# Designing a minibinder for a streptococcal DUF2969 protein

This site on a DUF2969 domain-containing protein from Streptococcus poses a problem of mixed chemistry. A strand and a helix present hydrophobic side chains among charged ones, and a binder must cover the former without stripping water from unpaired charges. All structures and binding effects described here are computed, not measured.

Target sequence: MSKKDKKIEIQINDAKVVVNKATIEGFELLVGKKVIGQIVEIDGKFAVVDKENVVGFHKKMDDAVAAIIESYNLNH

Starting binder: SEEEEEALELAKKGKIIIAFPLEEEDMKDILEEFVEEVEKGNLKPNKEGFKKFLKSLAGDGKVIIPESYYEFMLKNYKEVVEKRKKQ

Predicted starting complex, target first:
Amino acid sequence: MSKKDKKIEIQINDAKVVVNKATIEGFELLVGKKVIGQIVEIDGKFAVVDKENVVGFHKKMDDAVAAIIESYNLNH
Amino acid sequence: SEEEEEALELAKKGKIIIAFPLEEEDMKDILEEFVEEVEKGNLKPNKEGFKKFLKSLAGDGKVIIPESYYEFMLKNYKEVVEKRKKQ
Repeated sequence: MSKKDKKIEIQINDAKVVVNKATIEGFELLVGKKVIGQIVEIDGKFAVVDKENVVGFHKKMDDAVAAIIESYNLNH
Repeated sequence: SEEEEEALELAKKGKIIIAFPLEEEDMKDILEEFVEEVEKGNLKPNKEGFKKFLKSLAGDGKVIIPESYYEFMLKNYKEVVEKRKKQ
């Protein structure tokens, strides 16, 4: 019951992301070996990508990451 | 921008981002520990105090705390304090 067991460690790596049948350089977030979300920069904004579809746009990278974390936590 | 570069630098270095669960039971456990630090006089019972507490749990990693986590703290703080007094 350590408070250390409560935190979630997320790796962020460079990745090739497919959006609308195009491959774009972007990022992926992983918990362990599981990809929990992807991000690409489009027109100066950060797009969250889920299964090749944009599901949200954010002005800052950290906001896009936070949206992925919230989605992961709600569905986990 | 500088914020973009911060997250991009973490990706290039393979750094770990630290997040915390949003499940009610886990968040209440974390909140109870925060209340203890406030009662000791180490932290203030506000958003900045809670952020400081969570950063102390994260170690060397970059912490990203969704706004909903702070909202949970604000909604549940008084309940946790009252529960502790009744036990």

Each trial mutates the best design so far, called the parent. Target residues are always labelled as such; all others belong to the binder.

## The flanking loops and helices

Trial 1 puts glutamine in place of Leu22, valine in place of Ile30 and lysine in place of Glu33. Leu22 rests on target Glu70 and Asn73, Ile30 on target Lys6, and Glu33 on target Lys3. The set is predicted to be harmful and is dropped. No reliable complex emerges, leaving the cause unclear.

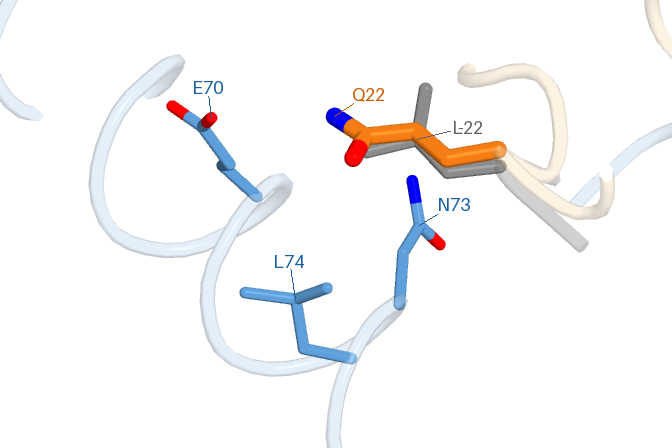
Glutamine in place of Leu22, with the old side chain gray, the new one orange, and target Glu70, Asn73 and Leu74 blue. Each close-up shows one of several predicted models, with close polar atoms joined by dashes; some don't hold up in repeat predictions, and the text doesn't count them.

Trial 2 has tryptophan in place of Glu3, which grazes target Lys60, and tyrosine in place of Lys15, which skims target Ile10 through Ile12. By the model, this variant is far less likely to bind, so the parent stays. Its placement is uncertain, and the faint original contacts do not explain the loss.

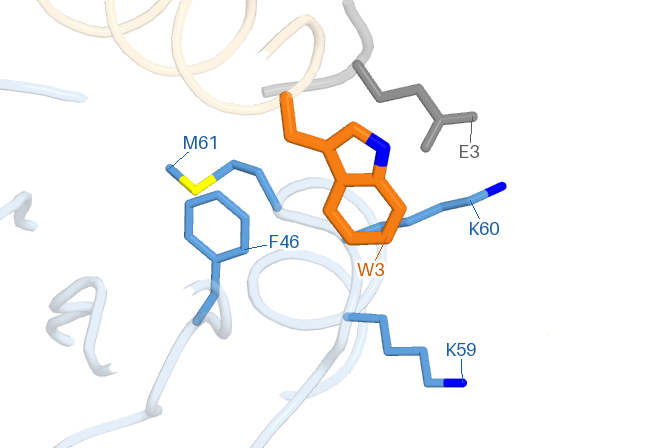
Tryptophan in place of Glu3, near target Phe46, Lys60 and Met61.

Trial 3 tests valine in place of Ile64 and arginine in place of Pro66. In this loop, Ile64 covers target Asp62, Val65, Ala66 and Ile69, while Pro66 meets target Ile69 and Glu70. The pair is predicted to be very harmful and is discarded. No dependable pose results; a smaller side chain and a flexible, charged one may fit the target helix poorly.

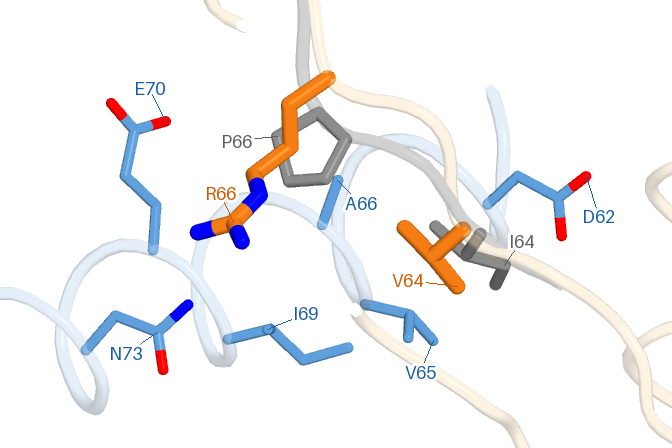
Valine in place of Ile64 and arginine in place of Pro66, with target Val65, Ile69 and Glu70.

## Helix 1 and its surroundings

Trial 4 introduces tyrosine in place of Ala7, a helix 1 residue touching target Met61. The design is more likely to bind, by the model, and becomes the parent. Tyr7 reaches target Ile12, Phe27, Met61 and Val65 and hydrogen-bonds to target Asp62. Its ring probably fills hydrophobic space that alanine leaves empty, while its hydroxyl suits the acidic rim.

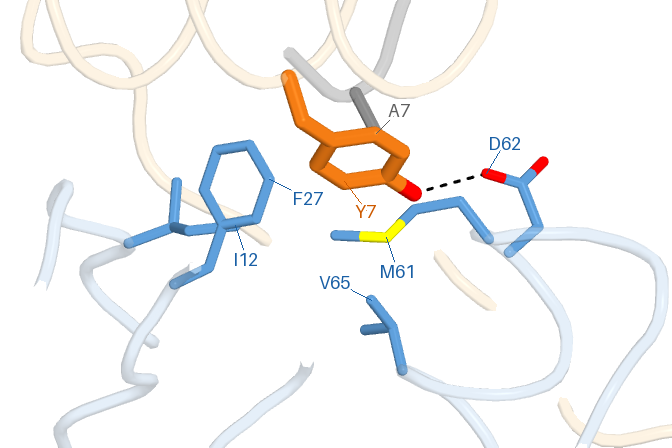
Tyrosine in place of Ala7, among target Ile12, Phe27, Met61, Asp62 and Val65.

Trial 5 places methionine in that same pocket, in place of Tyr7. The mutation is predicted to be harmful, and tyrosine stays. Met7 touches only target Met61, suggesting that a flexible hydrophobic chain cannot match the ring's breadth and polar tip.

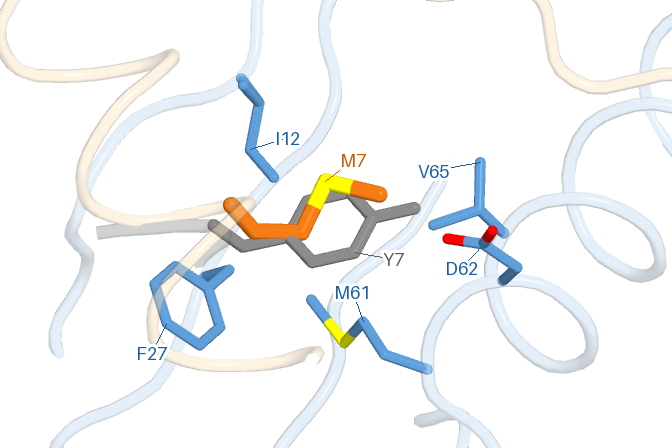
Methionine in place of Tyr7, with target Ile12, Met61 and Asp62.

Trial 6 combines methionine in place of Ser1, which hydrogen-bonds to target Glu41, with glutamate in place of Asp29, which touches target Lys3 and forms a salt bridge with target Lys6. The model makes this variant less likely to bind, and it is dropped. Glu29 keeps the bridge but leaves target Lys3, while Met1 merely brushes target Phe46. Either lost contact could matter.

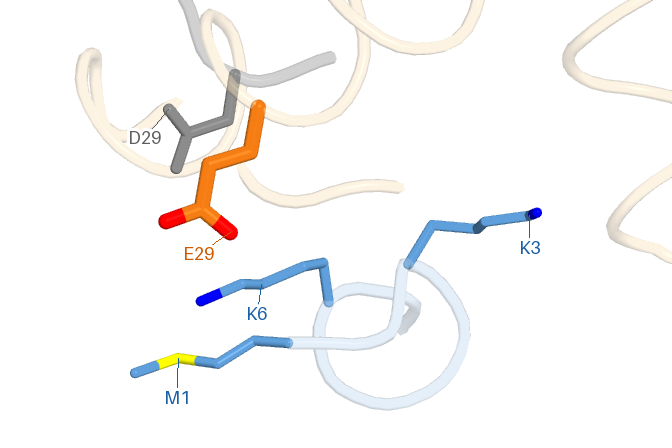
Glutamate in place of Asp29, near target Lys3 and Lys6.

Trial 7 uses tryptophan in place of Glu4, leucine in place of Ile30, glutamine in place of Glu33 and isoleucine in place of Lys62. Glu4 lies on target Phe27 near target Glu41, Ile30 has no stable contact, Glu33 touches target Lys3, and Lys62 pairs with target Asp62. Predicted to be harmful, the set is not kept. Trp4 spreads across target Phe27, Phe46 and their neighbours, and Leu30 meets target Lys3. However, salt bridges to target Asp62 and Lys6 disappear, perhaps outweighing the added packing.

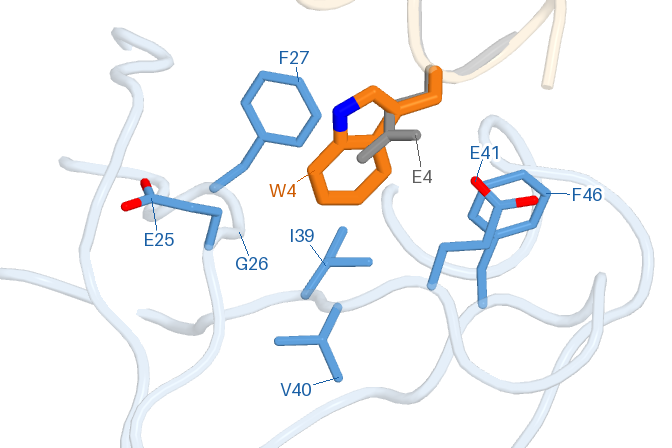
Tryptophan in place of Glu4, with target Phe27, Glu41 and Phe46.

## The strand pairing and nearby loops

Trial 8 brings arginine in place of Lys15 and lysine in place of Ala58, which lightly touch target Ile12 and Lys7 respectively. The pair is predicted to be harmless but offers no clear gain, so the parent stands. Arg15 hydrogen-bonds to the backbone of target Ile12 and forms a salt bridge with target Asp14; Lys58 stays marginal. Contacts lost at Ser1 and Glu3 may offset these additions.

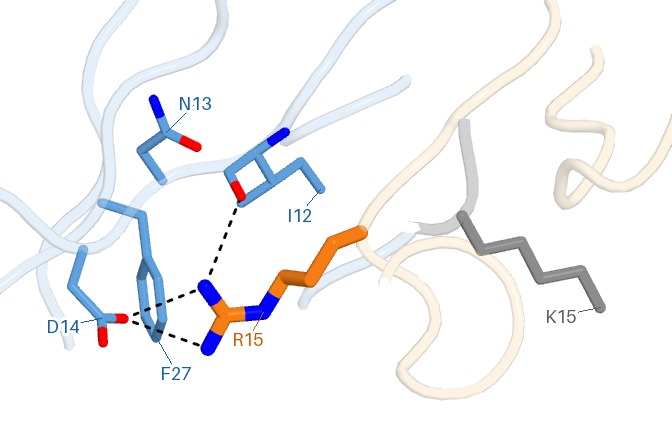
Arginine in place of Lys15, near target Ile12 and Asp14, with the old binder laid onto the new pose.

Trial 9 sets asparagine in place of Leu22, which lies against target Glu70 and Asn73, and valine in place of Asp26, a salt-bridge partner of target Lys6. Together they are predicted to be helpful and are carried forward. Asn22 retains target Asn73, and Val26 leans on target Lys6, whose charge now pairs with Glu33 instead of Asp26 and Asp29. Asparagine may suit its polar surroundings and valine the lysine's hydrocarbon stem, but neither effect is isolated.

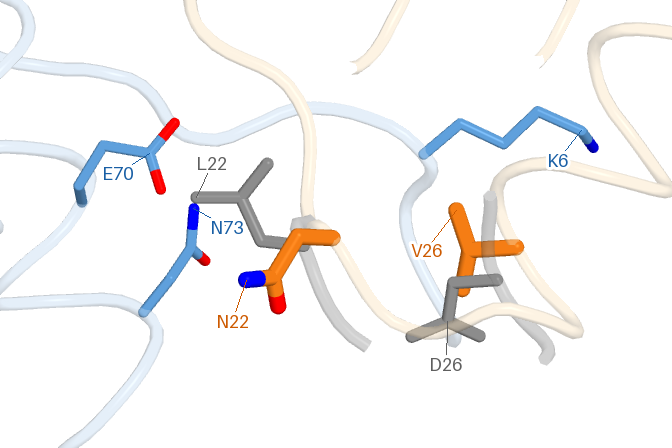
Asparagine in place of Leu22 and valine in place of Asp26, with target Lys6, Glu70 and Asn73.

Trial 10 has alanine in place of Tyr7, asparagine in place of Ile16, isoleucine in place of Ala19 and serine in place of Pro21. Tyr7 fills its pocket, Ile16 touches target Glu9, Ala19 pairs with the backbone of target Ile8 beside target Ile69, and Pro21 spans target Lys6 through Ile8. The result is far less likely to bind, by the model, and is discarded. Asn16 and Ser21 gain hydrogen bonds and Ile19 adds packing, but Ala7 scarcely reaches target Met61. Given trial 4, the emptied pocket probably contributes.

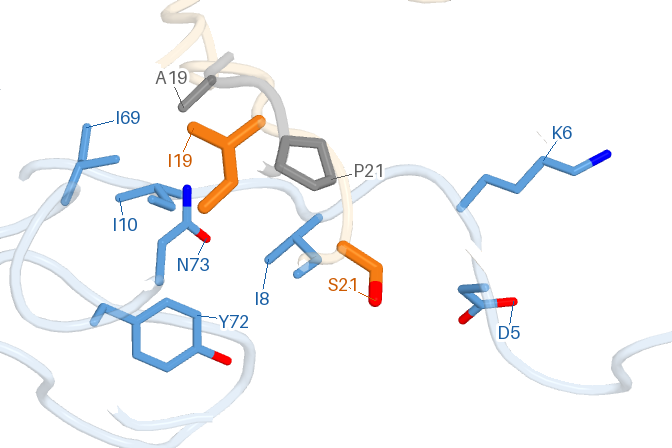
Isoleucine in place of Ala19 and serine in place of Pro21, with target Lys6, Ile8 and Ile69.

Trial 11 puts glutamine in place of Phe20 and serine in place of Ile30. Phe20 lies along target Lys7 and makes a backbone hydrogen bond to target Asn73; Ile30 now touches target Lys6. The pair is predicted to be very harmful, so the parent remains. The binder cannot be placed reliably, possibly because both lysine stems lose nonpolar cover.

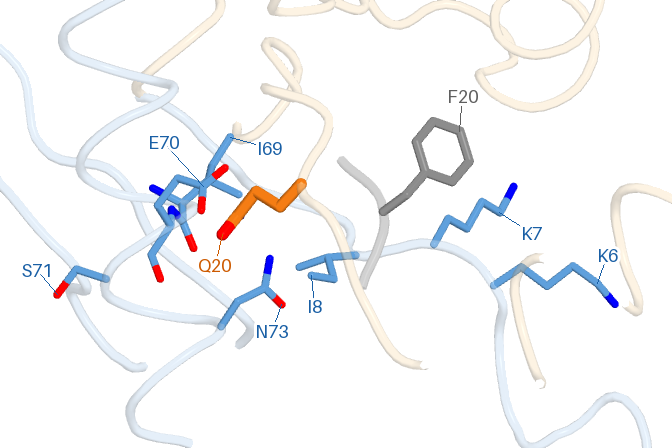
Glutamine in place of Phe20, near target Lys7 and Asn73, with the variant laid onto the parent's pose.

Trial 12 tests glutamate in place of Ala19, the strand residue bonded to target Ile8 and resting on target Ile69. By the model, the design becomes much less likely to bind, and alanine stays. No trustworthy pose is found. Burying an unpaired charge among the target's isoleucines is a plausible cause.

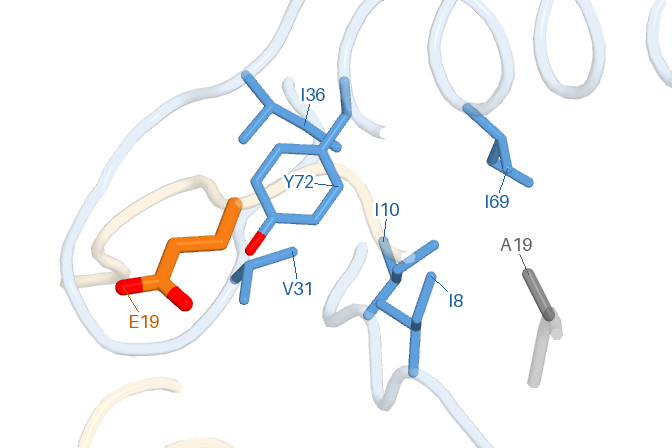
Glutamate in place of Ala19, near target Ile8, Ile10 and Ile69, with the variant laid onto the parent's pose.

Trial 13 pairs glutamine in place of Ala11 with histidine in place of Ile17. Ala11 sits against target Ile12 and Asn13; Ile17 bonds to the backbone of target Ile10 and nestles among target Ile10, Ile12 and Val65. The mutations are predicted to be strongly harmful and are dropped. The complex is uncertain, but these polar side chains may crowd a snug hydrophobic seam.

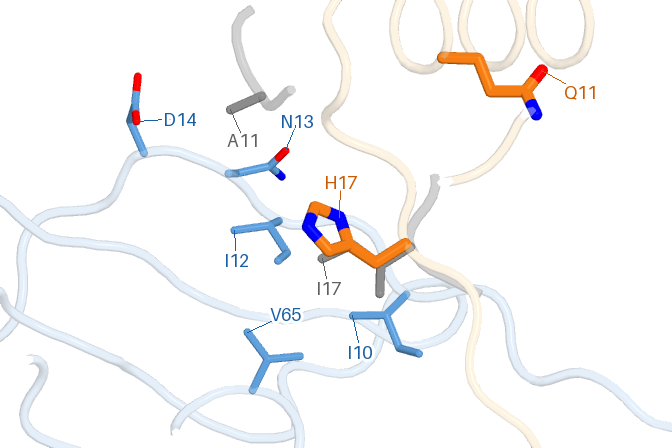
Histidine in place of Ile17 and glutamine in place of Ala11, with target Ile10, Ile12 and Val65.

Trial 14 introduces serine in place of Glu3, threonine in place of Ile16 and tyrosine in place of Pro21. Glu3 contacts target Lys60 and Met61, Ile16 target Glu9, and Pro21 target Lys6 through Ile8. This design is more likely to bind, by the model, and takes over as parent. Tyr21 extends to target Asp5 and His76 and makes a backbone hydrogen bond with target Lys6. Ser3 keeps a hydrogen bond to target Met61, while Thr16 makes only glancing contact. Tyrosine has the backbone NH that proline lacks and may lengthen the strand pairing, though the gain belongs to the whole set.

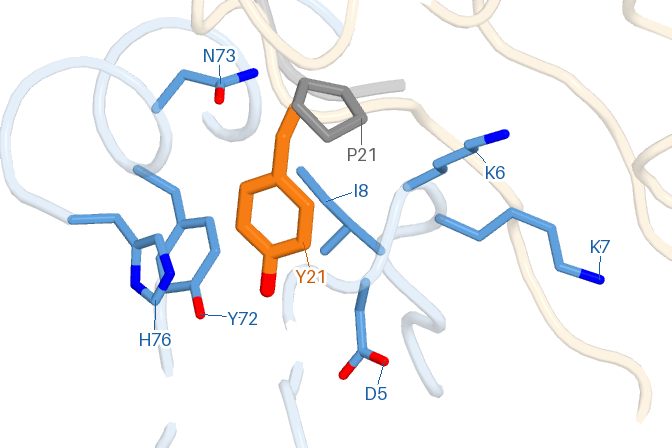
Tyrosine in place of Pro21, with target Asp5, Lys6, Ile8 and His76.

## Across the strand and helix faces

Trial 15 uses leucine in place of Tyr7, Asn22 and Lys62, and lysine in place of Tyr21. Tyr7 and Lys62 both bond to target Asp62, Asn22 meets target Asn73, and Tyr21 covers target Asp5 through Ile8 and His76. The combination is predicted to be very harmful and is rejected. Leu22 adds packing, but Leu7 loses target Ile12 and Val65, Lys21 loses target His76, and both bonds to target Asp62 vanish. Reduced aromatic coverage is one likely factor.

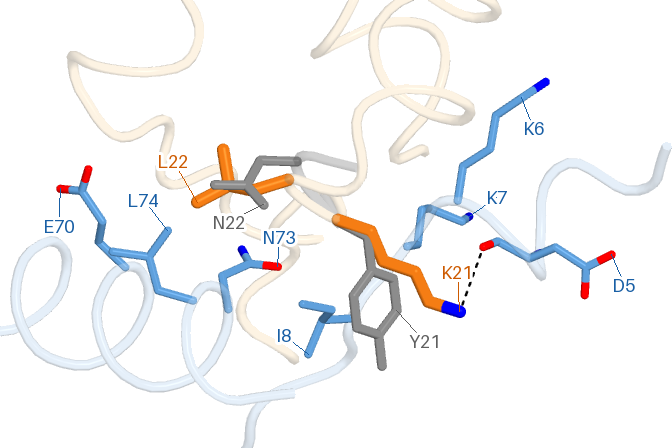
Lysine in place of Tyr21 and leucine in place of Asn22, with target Asp5, Lys6 and Asn73.

Trial 16 has phenylalanine in place of Tyr7, lysine in place of Leu8, arginine in place of Lys15 and glycine in place of Leu57. Beside the Tyr7 pocket, Leu8 touches target Phe27 and Lys15 grazes target Ile12; the Leu57 backbone bonds to target Lys7. The variant is less likely to bind, by the model, and the parent stays. Most contacts persist, but Phe7 cannot hydrogen-bond to target Asp62, and Lys8 brings charge against target Phe27. Either could contribute, as could glycine loosening helix 3.

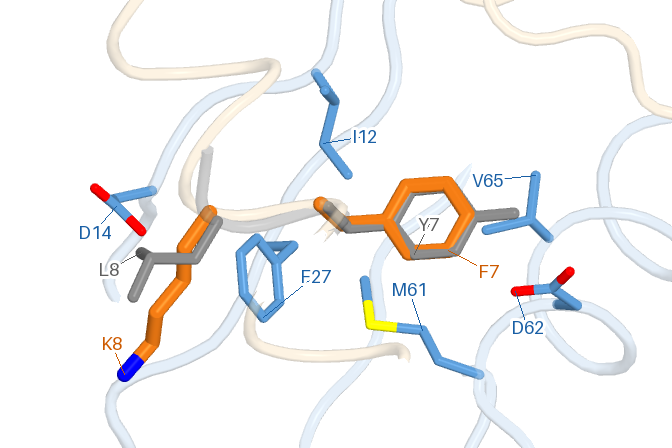
Phenylalanine in place of Tyr7 and lysine in place of Leu8, with target Phe27, Met61 and Asp62.

Trial 17 tries valine in place of Ile18, which lies against target Lys7 and Glu9. The mutation is predicted to be harmless, though it is not adopted. Val18 keeps only target Lys7, suggesting that the contact with target Glu9 adds little.

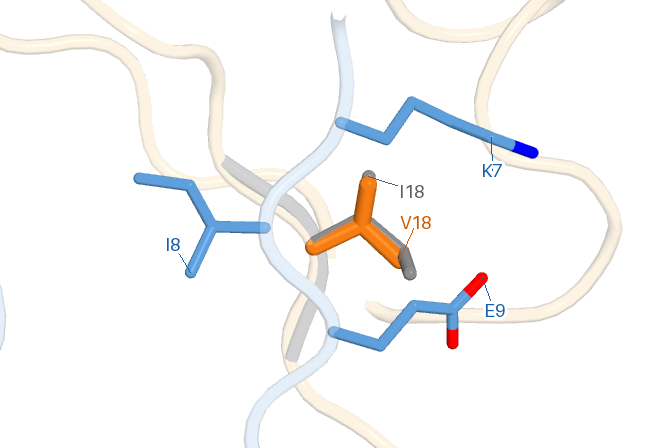
Valine in place of Ile18, beside target Lys7, Ile8 and Glu9.

Trial 18 combines lysine in place of Glu23, leucine in place of Lys28, methionine in place of Ile64 and valine in place of Ile65. Glu23 brushes target His76, Ile64 touches target Ala66 and Ile69, and the others lack lasting contacts. Predicted to be helpful, the set forms the next parent. Met64 shifts onto target Val65 and Ile69, the other mutated residues gain no contacts, and Lys62 loses its salt bridge. Methionine may fit the helix better, although effects within the binder are also possible.

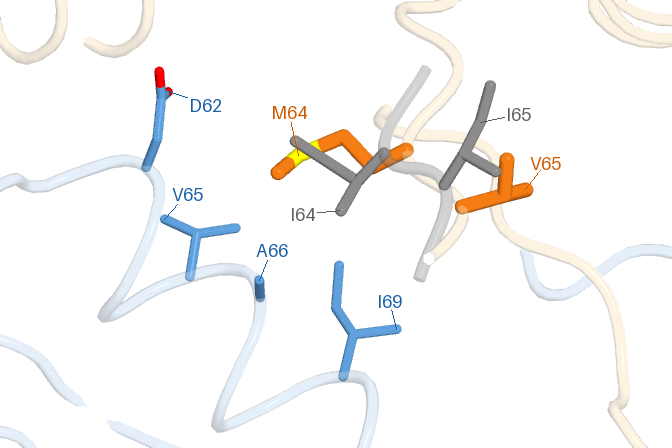
Methionine in place of Ile64 and valine in place of Ile65, with target Val65, Ala66 and Ile69.

Trial 19 puts lysine in place of Glu4 and Asp29, alanine in place of Leu10 and glutamate in place of Asn22. Glu4 touches target Phe27 and Met61 near target Glu41, Asp29 skims target Lys6, Leu10 covers target Ile12, and Asn22 meets target Asn73. The model finds this variant far less likely to bind, and it is dropped. Lys4 gains a salt bridge to target Glu41 and Glu22 holds target Asn73, but Ala10 loses contact and Lys29 presses against target Lys6. Lost packing and charge repulsion may outweigh the new bridge.

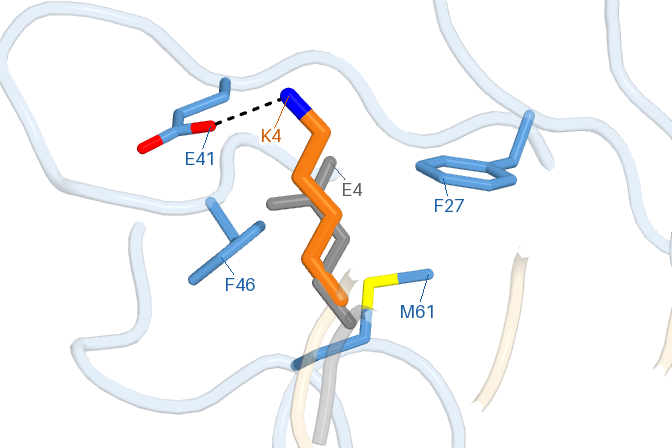
Lysine in place of Glu4, with target Phe27, Glu41 and Phe46.

## The whole interface

The best design comes from trial 18 and includes the mutations of trials 4, 9 and 14. By the model, it is far more likely to bind than the starting binder, and its interface is predicted with confidence.

Final binder: SESEEEYLELAKKGKTIIAFYNKEEVMLDILEEFVEEVEKGNLKPNKEGFKKFLKSLAGDGKVMVPESYYEFMLKNYKEVVEKRKKQ

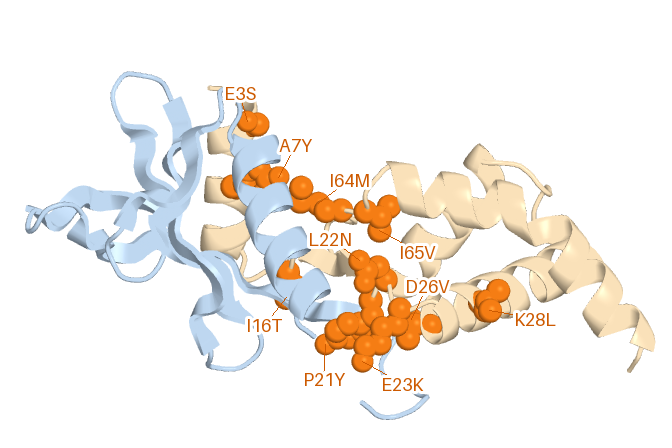
The final complex, with the target pale blue, the binder pale orange and side chains that differ from the start as orange spheres.

The predictions favor a binder strand whose residues 17, 19 and 21 pair with the backbones of target Ile10, Ile8 and Lys6. The best-supported side chain is Tyr7, which covers target Ile12, Met61 and Val65 while hydrogen-bonding to target Asp62. Small, nonpolar alanine suits position 19, and position 18 accepts isoleucine or valine. Evidence from combined mutations also favors hydrophobic Ile17 and Phe20, aromatic Tyr21, polar Asn22 beside target Asn73, Val26 and Ile30 along target Lys6, and Met64 against the target helix.

The predictions argue against small or aliphatic residues at position 7, an acid at position 19 and, less certainly, polar replacements at positions 17 and 20. Extra salt bridges at the rim bring no dependable predicted gain, so strand pairing and hydrophobic coverage come first.